# Reading the interface of a minibinder for MBELCI_0233

The starting design is an 80-residue, three-helix minibinder that lies against its target mainly through its second and third helices. That target is the UPF0434 protein MBELCI_0233 from Alphaproteobacteria. Every structure and outcome here is a computed prediction, and nothing comes from an assay.

Target sequence: MTDDPNLPGDLPPPPVPPVDPIPDPGPDPRAGRAAFDRRMLEALVCPQTQGPLTYDAERQELVSRAANLAYPIRGGIPVMLADEARALE

Starting binder: SAEKEFKKMVKDLKQWVENTDLSEDVKEMMIKIIDKLFDIVMEEAKEYDDDEDEEEFYRKHYEFMHAVIYQYYLSNKKKQ

In silico complex, binder last:
């Protein structure tokens, strides 16, 4: 581990999106974690309208009523691209 | 420590956002979301202070934050 006081201008690379659908291998009691994940998800706003999102746990989607879109959640990470979203109407 | 590493990574994430070519309005929205998520993670981390999973807790939540910010970046590049 090398910490330089003179950080180079390089940004940390973003994590490569999971190209392979790798399921979470650990089955967990999720009651507390589900509530935590919901709080994290509910802190987000719609990227098109900056309006609120509603978490649909049954469909695993974040619903933007203002945009008429439902963004899918893949592996616990929302995919907030319009061409990946479902039109509500 | 895991906490110190997490704080450093969040600081770097904010710097990454500032260095994008996104508009000031979008950058400010993204920074605000980072701050909201950071506050939530730090509050929840206090409840896991005694757990052996603290390192995994921070890593998992940073990965979430990073992935979300990247989604905002991509979404704003496709917004045309």
């Amino acid at each position: 581990m090398t910490d330089d006081p003179n950080l180079p201008g390089d940004l940390p690379p973003p994590p490569v999106p999971p190209v392979d659908p790798i399921p979470d291998p650990g089955p967990d009691p999720r009651a507390g974690r589900a509530a935590f994940d919901r709080r994290m998800l509910e802190a987000l706003v719609c990227p098109q309208t900056q309006g609120p999102l509603t978490y649909d746990a049954e469909r695993q989607e974040l619903v933007s009523r203002a945009a008429n879109l439902a963004y899918p959640i893949r592996g616990g990470i929302p995919v907030m691209l319009a061409d990946e979203a479902r039109a509500l109407e | 420590s895991a906490e110190k590493e997490f704080k450093k990574m969040v600081k770097d994430l904010k710097q990454w956002v500032e260095n994008t070519d996104l508009s000031e309005d979008v950058k400010e929205m993204m920074i605000k979301i980072i701050d909201k998520l950071f506050d939530i993670v730090m509050e929840e981390a206090k409840e896991y202070d005694d757990d052996e999973d603290e390192e995994e807790f921070y890593r998992k939540h940073y990965e979430f934050m990073h992935a979300v910010i990247y989604q905002y970046y991509l979404s704003n590049k496709k917004k045309q």

Binder helix 2 runs along the target's R39, M40, L44 and V45. Helix 3 shares that largely hydrophobic patch and extends over the target's loops at I77 to M80 and P13 to P15. Each round makes a few swaps in the incumbent, the best design so far, and is judged against it.

## The central patch and its borders

How would K to W at position 36, E to D at 44 and A to G at 67 change the interaction? The binder's K36 grazes target A43, E44 forms a salt bridge with target R39, and A67 rests on target I77. They are predicted to weaken it. W36 gains contact and D44 keeps the bridge, but G67 nearly loses the target's I77. Glycine removes a methyl group and favors helices less, which may contribute.

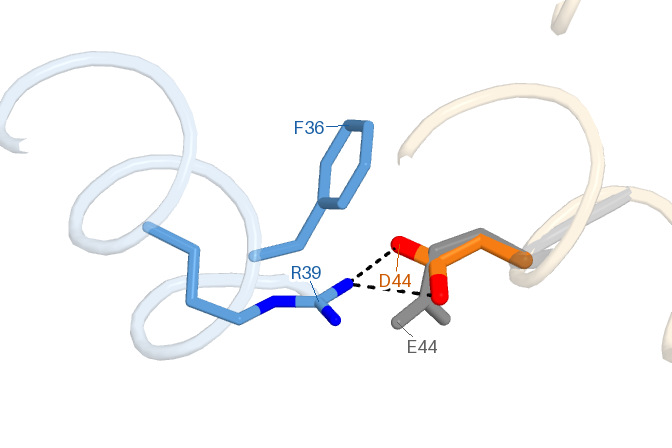
E to D at position 44 near target F36 and R39, with the old binder laid onto the new pose, the old side chain gray, the new one orange and target residues blue. In every panel, a dashed line is a polar contact in that particular model; a bond that most other predictions lack is treated as absent in the text.

Do V to F at position 68 and L to F at 74 improve complementarity? V68 sits against target L44 and P78, while L74 only brushes target L81. No, predicted binding worsens. F68 trades the target's P78 for M80, F74 finds no lasting partner, and the binder moves, losing its salt bridge to target R39. A ring may be too bulky for the valine's place.

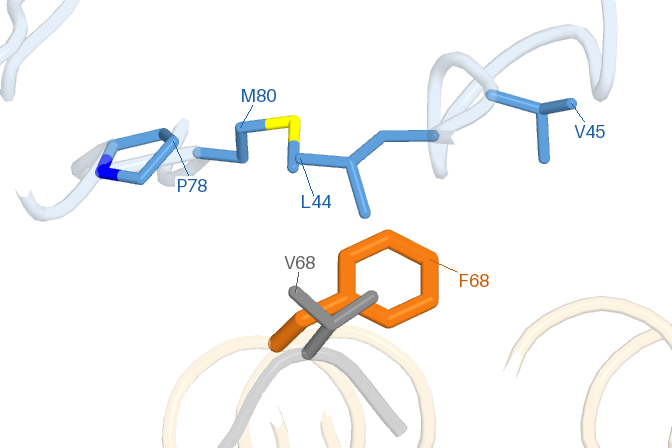
V to F at position 68, with target L44, V45, P78 and M80.

Is a variant with I to P at position 40, F to W at 64 and K to M at 78 a worse binder? I40 touches target R39 and M40, F64 nestles among target M40, L41 and P78, and K78 pairs with target D83. No, the predictions are comparable. The larger W64 adds target L44 and I77 and hydrogen-bonds to the target's G76 backbone. Lost salt bridges to target D83 and R39, and a proline inside a helix, may offset that.

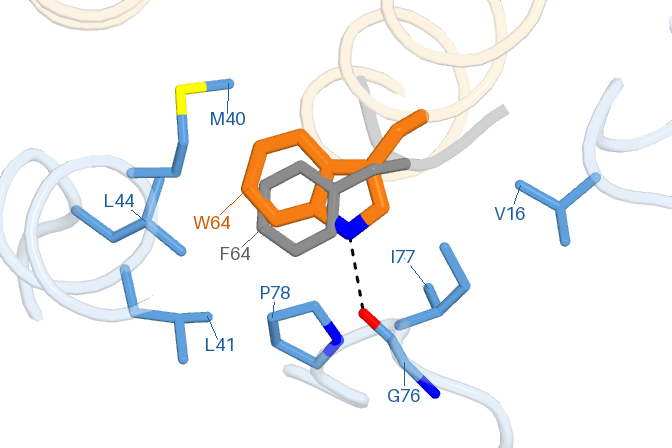
F to W at position 64, with target V16, M40, L41, L44 and G76 to P78.

Are E to Y at position 44, Q to I at 71 and Y to L at 72 worth pursuing? E44 pairs with target R39, while Q71 and Y72 hydrogen-bond to the target backbone at M80 and V45 respectively. Not for binding, which is predicted to be unchanged. The binder resettles with Y44 on target F36, I71 along target V79 to L81, and L72 on target P47 and M80. Hydrophobic contact apparently makes up for the polar bonds.

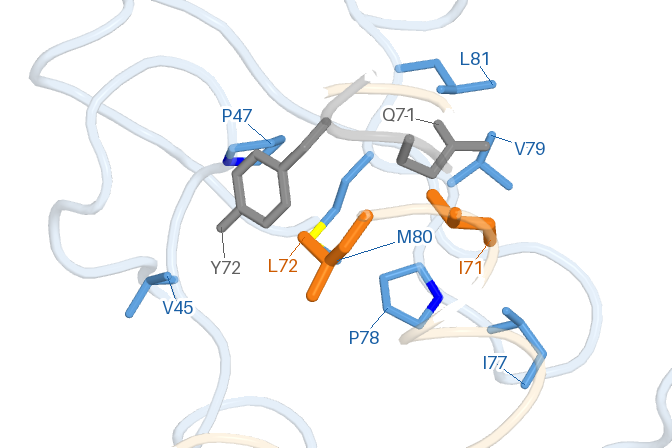
Q to I at position 71 and Y to L at 72, with target V45, P47 and I77 to L81.

What happens to recognition with W to L at position 16, L to M at 37 and K to E at 60? W16 touches target L11, L37 covers target M40 and L44, and K60 has no stable partner. Modelled recognition looks essentially the same. L16 moves to target P12, and M37 keeps the leucine's neighbors. E60 pairs with target R33, but an added salt bridge evidently guarantees no overall gain.

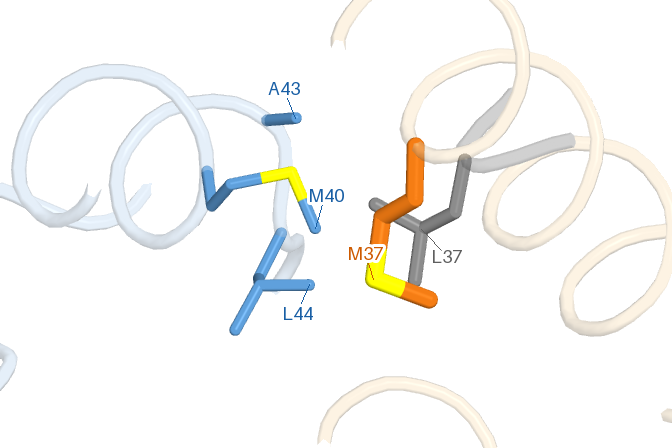
L to M at position 37, with target M40, A43 and L44.

Will D to L at position 12, K to I at 36 and L to I at 37 gain or lose affinity? D12 is clear of the target, K36 skims target A43, and L37 lies on target M40 and L44. Likely neither, as predicted affinity holds. L12 stays clear, I36 settles on target A43, and I37 loosens its hold. The binder slides into new contacts with target D37, perhaps compensating.

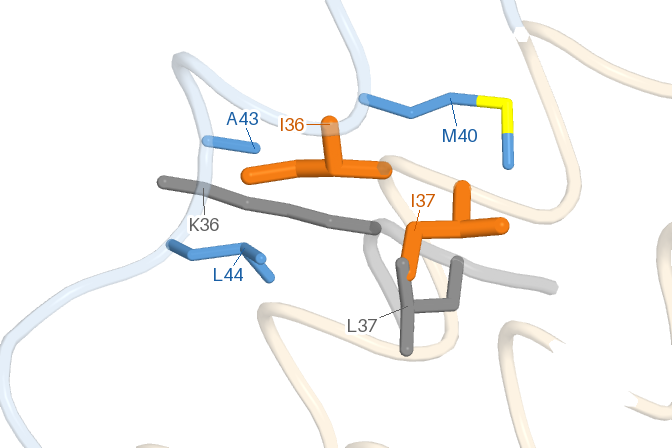
L to I at position 37 and K to I at 36, with target M40, A43 and L44.

How would D to H at position 12 and F to V at 64 change the interaction? D12 makes no contact, while F64 lies between the target's M40, L41 and P78. They would weaken it, by prediction. H12 also touches nothing, and V64 leaves those partners for target F36. Nearby, the binder's L37 and V41 lose contacts too. Valine is probably too small to span this patch.

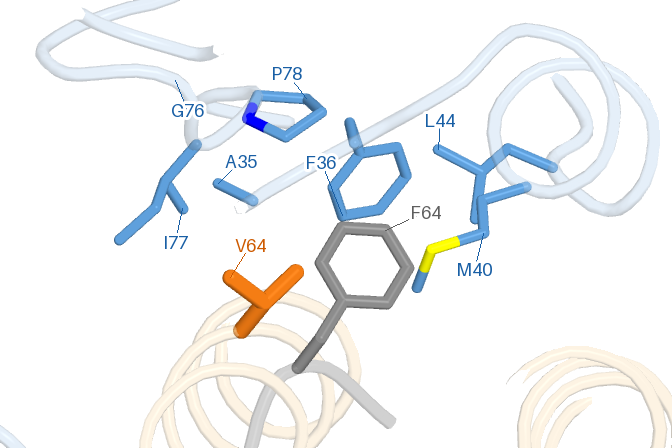
F to V at position 64, with target A35, F36, M40, L44 and G76 to P78.

## The flanking loops

Do K to Y at position 14, M to L at 29 and E to D at 52 improve complementarity? Only M29 engages the target, at V45 and Q50. No, computed binding is unchanged. L29 keeps both partners and the other two remain uninvolved, so one medium hydrophobic side chain seems able to replace another here.

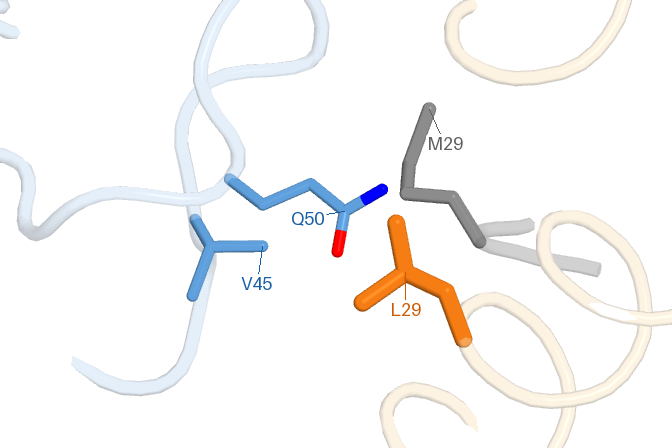
M to L at position 29, with target V45 and Q50.

Is a variant with H to R at position 66 and K to R at 79 a worse binder? H66 lies along the target's prolines P13 to P15, and K79 grazes target P47 and Q48. No, it is predicted to be better, and it becomes the incumbent. R66 keeps only target P15, R79 has no lasting contact, and the salt bridge to target R39 disappears. These contacts do not explain the gain.

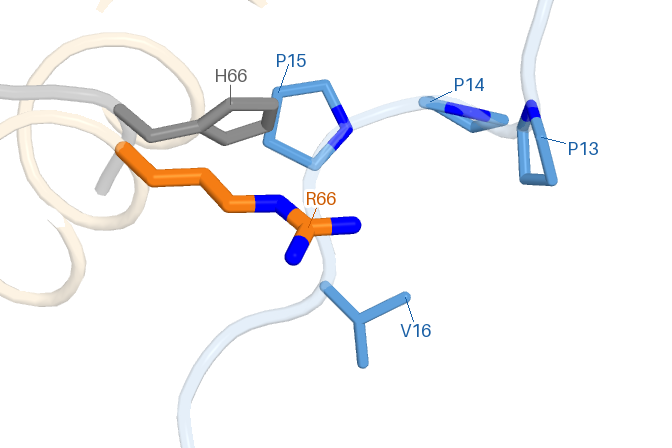
H to R at position 66, with target P13 to V16.

Are K to R at position 36, D to E at 53 and Q to E at 71 worth pursuing? In this incumbent, K36 touches target A43, D53 is free, and Q71 meets target V79 and bonds to the target's M80 backbone. Not for binding, where the prediction stays level. R36 gains a hydrogen bond to the target's A43 backbone, but E71 loses the one to M80. The binder also slips off target P78, so gains and losses may cancel.

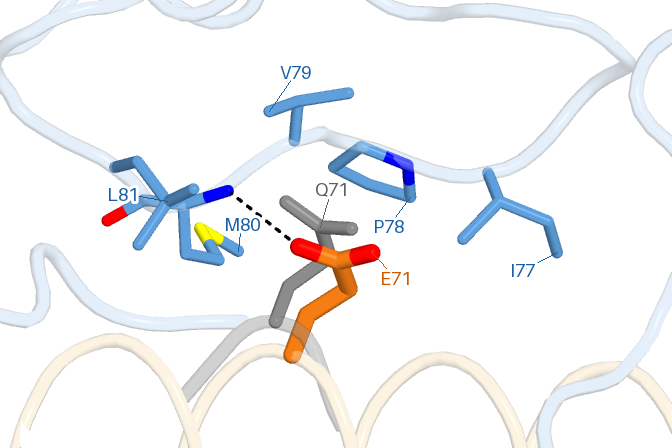
Q to E at position 71, with target I77 to L81.

How does recognition respond to L to V at position 13, N to M at 19 and Y to F at 70? L13 has no firm contact, N19 meets target L11, and Y70 leans on target P14 and P15. It looks essentially the same in the model. M19 moves to target L7 and F70 to target V16. This proline-rich stretch may be flexible enough to offer equivalent resting places.

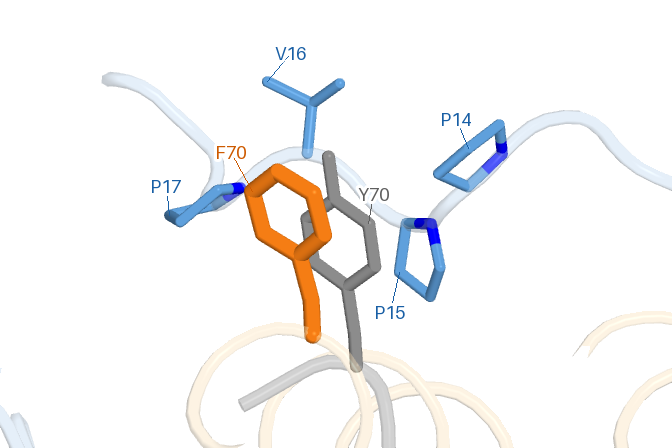
Y to F at position 70, with target P14 to P17.

Will K to N at position 32, Q to E at 71 and S to E at 75 gain or lose affinity? K32 is unengaged, Q71 bonds to the target's M80 backbone, and S75 touches target P47. The prediction is a gain, and all three enter the incumbent. E71 keeps the bond this time, and both glutamates reach target L81. Elsewhere, the binder's M9 and Y62 pick up target P17. Since E71 brought no gain in its earlier company, the longer reach of E75 is a plausible, unproven contributor.

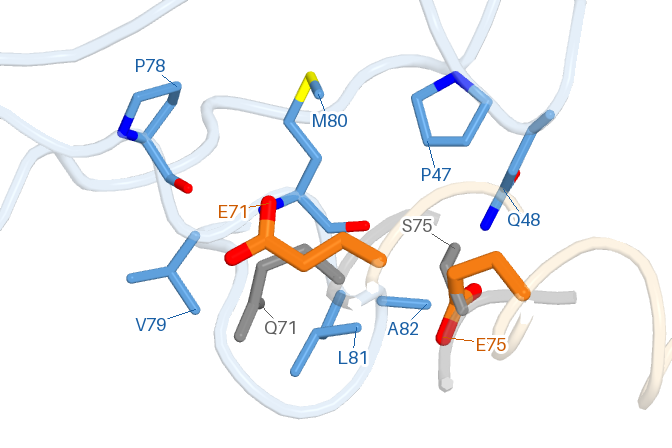
Q to E at position 71 and S to E at 75, with target P47, Q48 and P78 to A82.

## Across the face of helix 3

How would L to A at position 37 and E to L at 75 change the interaction? L37 covers target M40 and L44, and E75 spans target P47 and L81. They are expected to weaken it. A37 reaches only target M40, L75 exchanges target L81 for M80, and the repositioned binder loses contacts along the proline-rich stretch. Alanine may leave a gap that methionine and isoleucine did not, though either swap could be responsible.

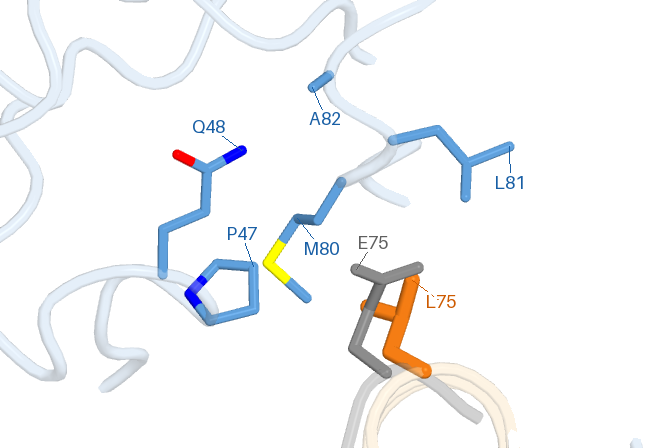
E to L at position 75, with target P47, Q48 and M80 to A82.

Do K to R at position 36, F to V at 57 and F to W at 64 improve complementarity? K36 brushes target A43, F57 meets target F36, and F64 now touches target M40, L41 and G76 to P78. No, modelled binding worsens. R36 and W64 make their backbone hydrogen bonds again, but V57 loses the target, and helix 1 sheds contacts. Both R36 and W64 have appeared in level rounds, so suspicion falls on the missing ring at 57.

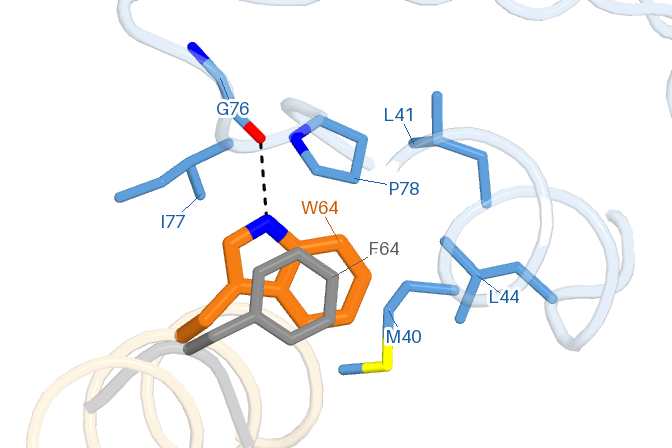
F to W at position 64, with target M40, L41, L44 and G76 to P78.

Is a variant with M to Q at position 29, E to W at 71 and K to R at 77 a worse binder? M29 lies on target V45 and Q50, E71 bonds to the target's M80 backbone, and K77 grazes target D10. Yes, it is predicted to be far worse. Q29 keeps its partners but brings a polar amide against valine. W71 spreads over target I77 to L81 without the bond, while the binder's I33 loses target L44. The earlier I71 variant lost that bond and held level, so bulk at 71 or polarity at 29 seems the likelier cause.

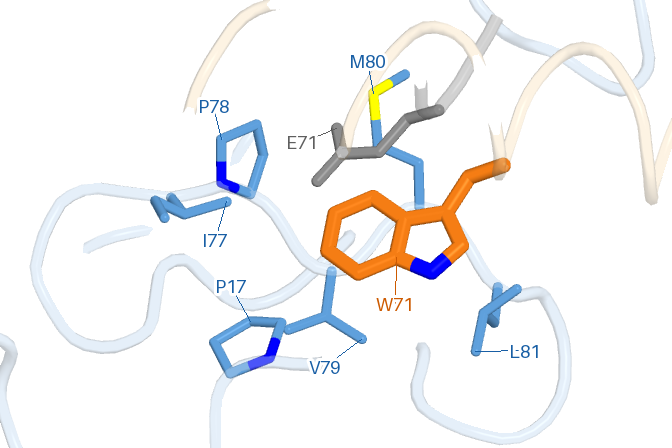
E to W at position 71, with target P17 and I77 to L81.

Are E to Y at position 43, F to E at 64 and R to F at 66 worth pursuing? E43 skims target R39, F64 fills the central patch, and R66 now bonds to the target backbone at P14 and P15. No, predicted binding is far worse. E64 withdraws from target M40, L41 and P78, F66 cannot make the arginine's bonds, and the binder's E44 ends up near the like-charged target D37. Charge in a hydrophobic site is probably a major cost.

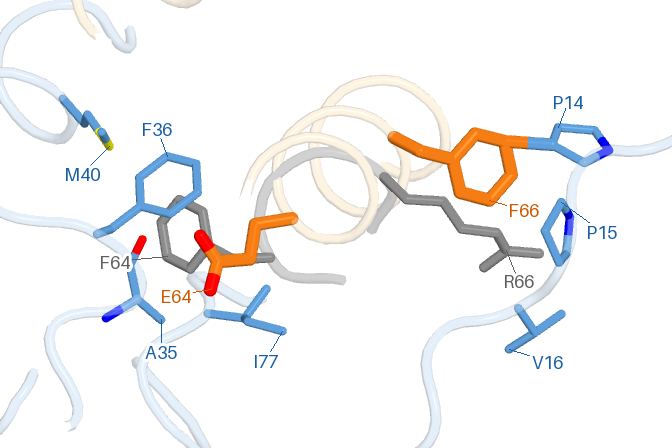
F to E at position 64 and R to F at 66, with target P14 to V16, A35, F36, M40 and I77.

What do Y to F at position 62, F to W at 64 and A to I at 67 do for recognition? Y62 touches target P17 and bonds to the target's P15 backbone, F64 occupies the central patch, and A67 hardly reaches target I77. Predicted recognition improves, and the swaps are kept. F62 gives up its bond, but W64 again adds target L44 and the bond to target G76, and I67 bridges target P17 and I77. As the binder shifts, its E75 and N76 gain hydrogen bonds to target Q48 and P47 respectively. W64 came with no gain before, so it may need these companions.

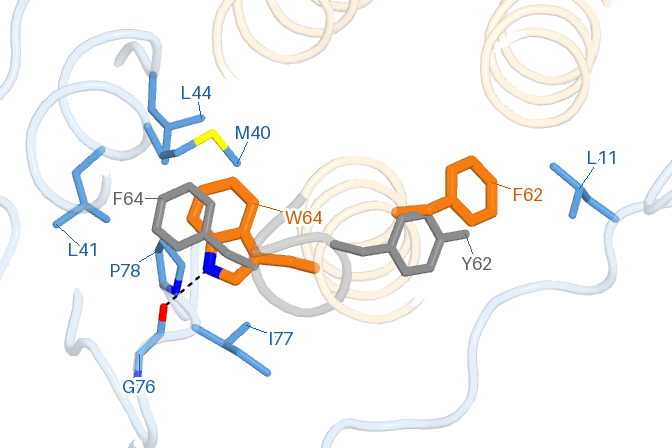
F to W at position 64 and Y to F at 62, with target L11, M40, L41, L44 and G76 to P78.

## What the target asks of a binder

That variant is the best overall, with a confidently modelled interface and predicted binding far better than the start's. It carries N32, F62, W64, R66, I67, E71, E75 and R79.

Final binder: SAEKEFKKMVKDLKQWVENTDLSEDVKEMMINIIDKLFDIVMEEAKEYDDDEDEEEFYRKHFEWMRIVIYEYYLENKKRQ

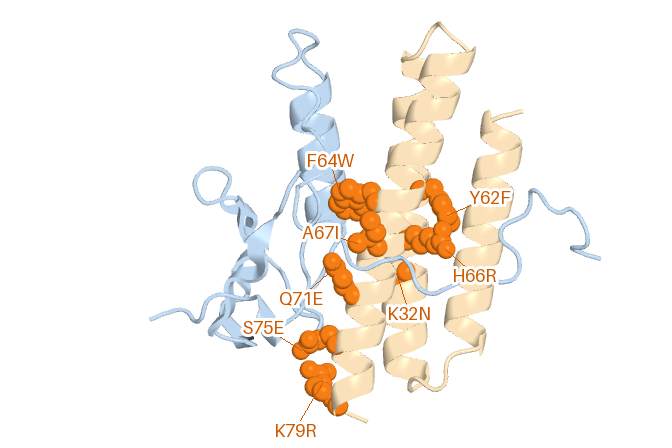
The final complex, with the target pale blue, the binder pale orange and side chains that differ from the start as orange spheres.

Because swaps always came in groups, no single one has proven credit. The predictions favor a large aromatic at binder position 64, between the target's M40 helix and I77 loop. Around it they favor valine at 68, isoleucine at 67, medium hydrophobic side chains at 29 and 37, and a ring at 57 against target F36.

At the rim they favor long polar side chains: arginine at 66 for the proline-rich backbone, and glutamates at 71 and 75 near target M80 and Q48. The salt bridges to target R39 and D83 appear more negotiable.

The predictions argue against a small or charged residue at 64, glycine at 67, alanine at 37, glutamine at 29, and bulky rings at 68 or 71.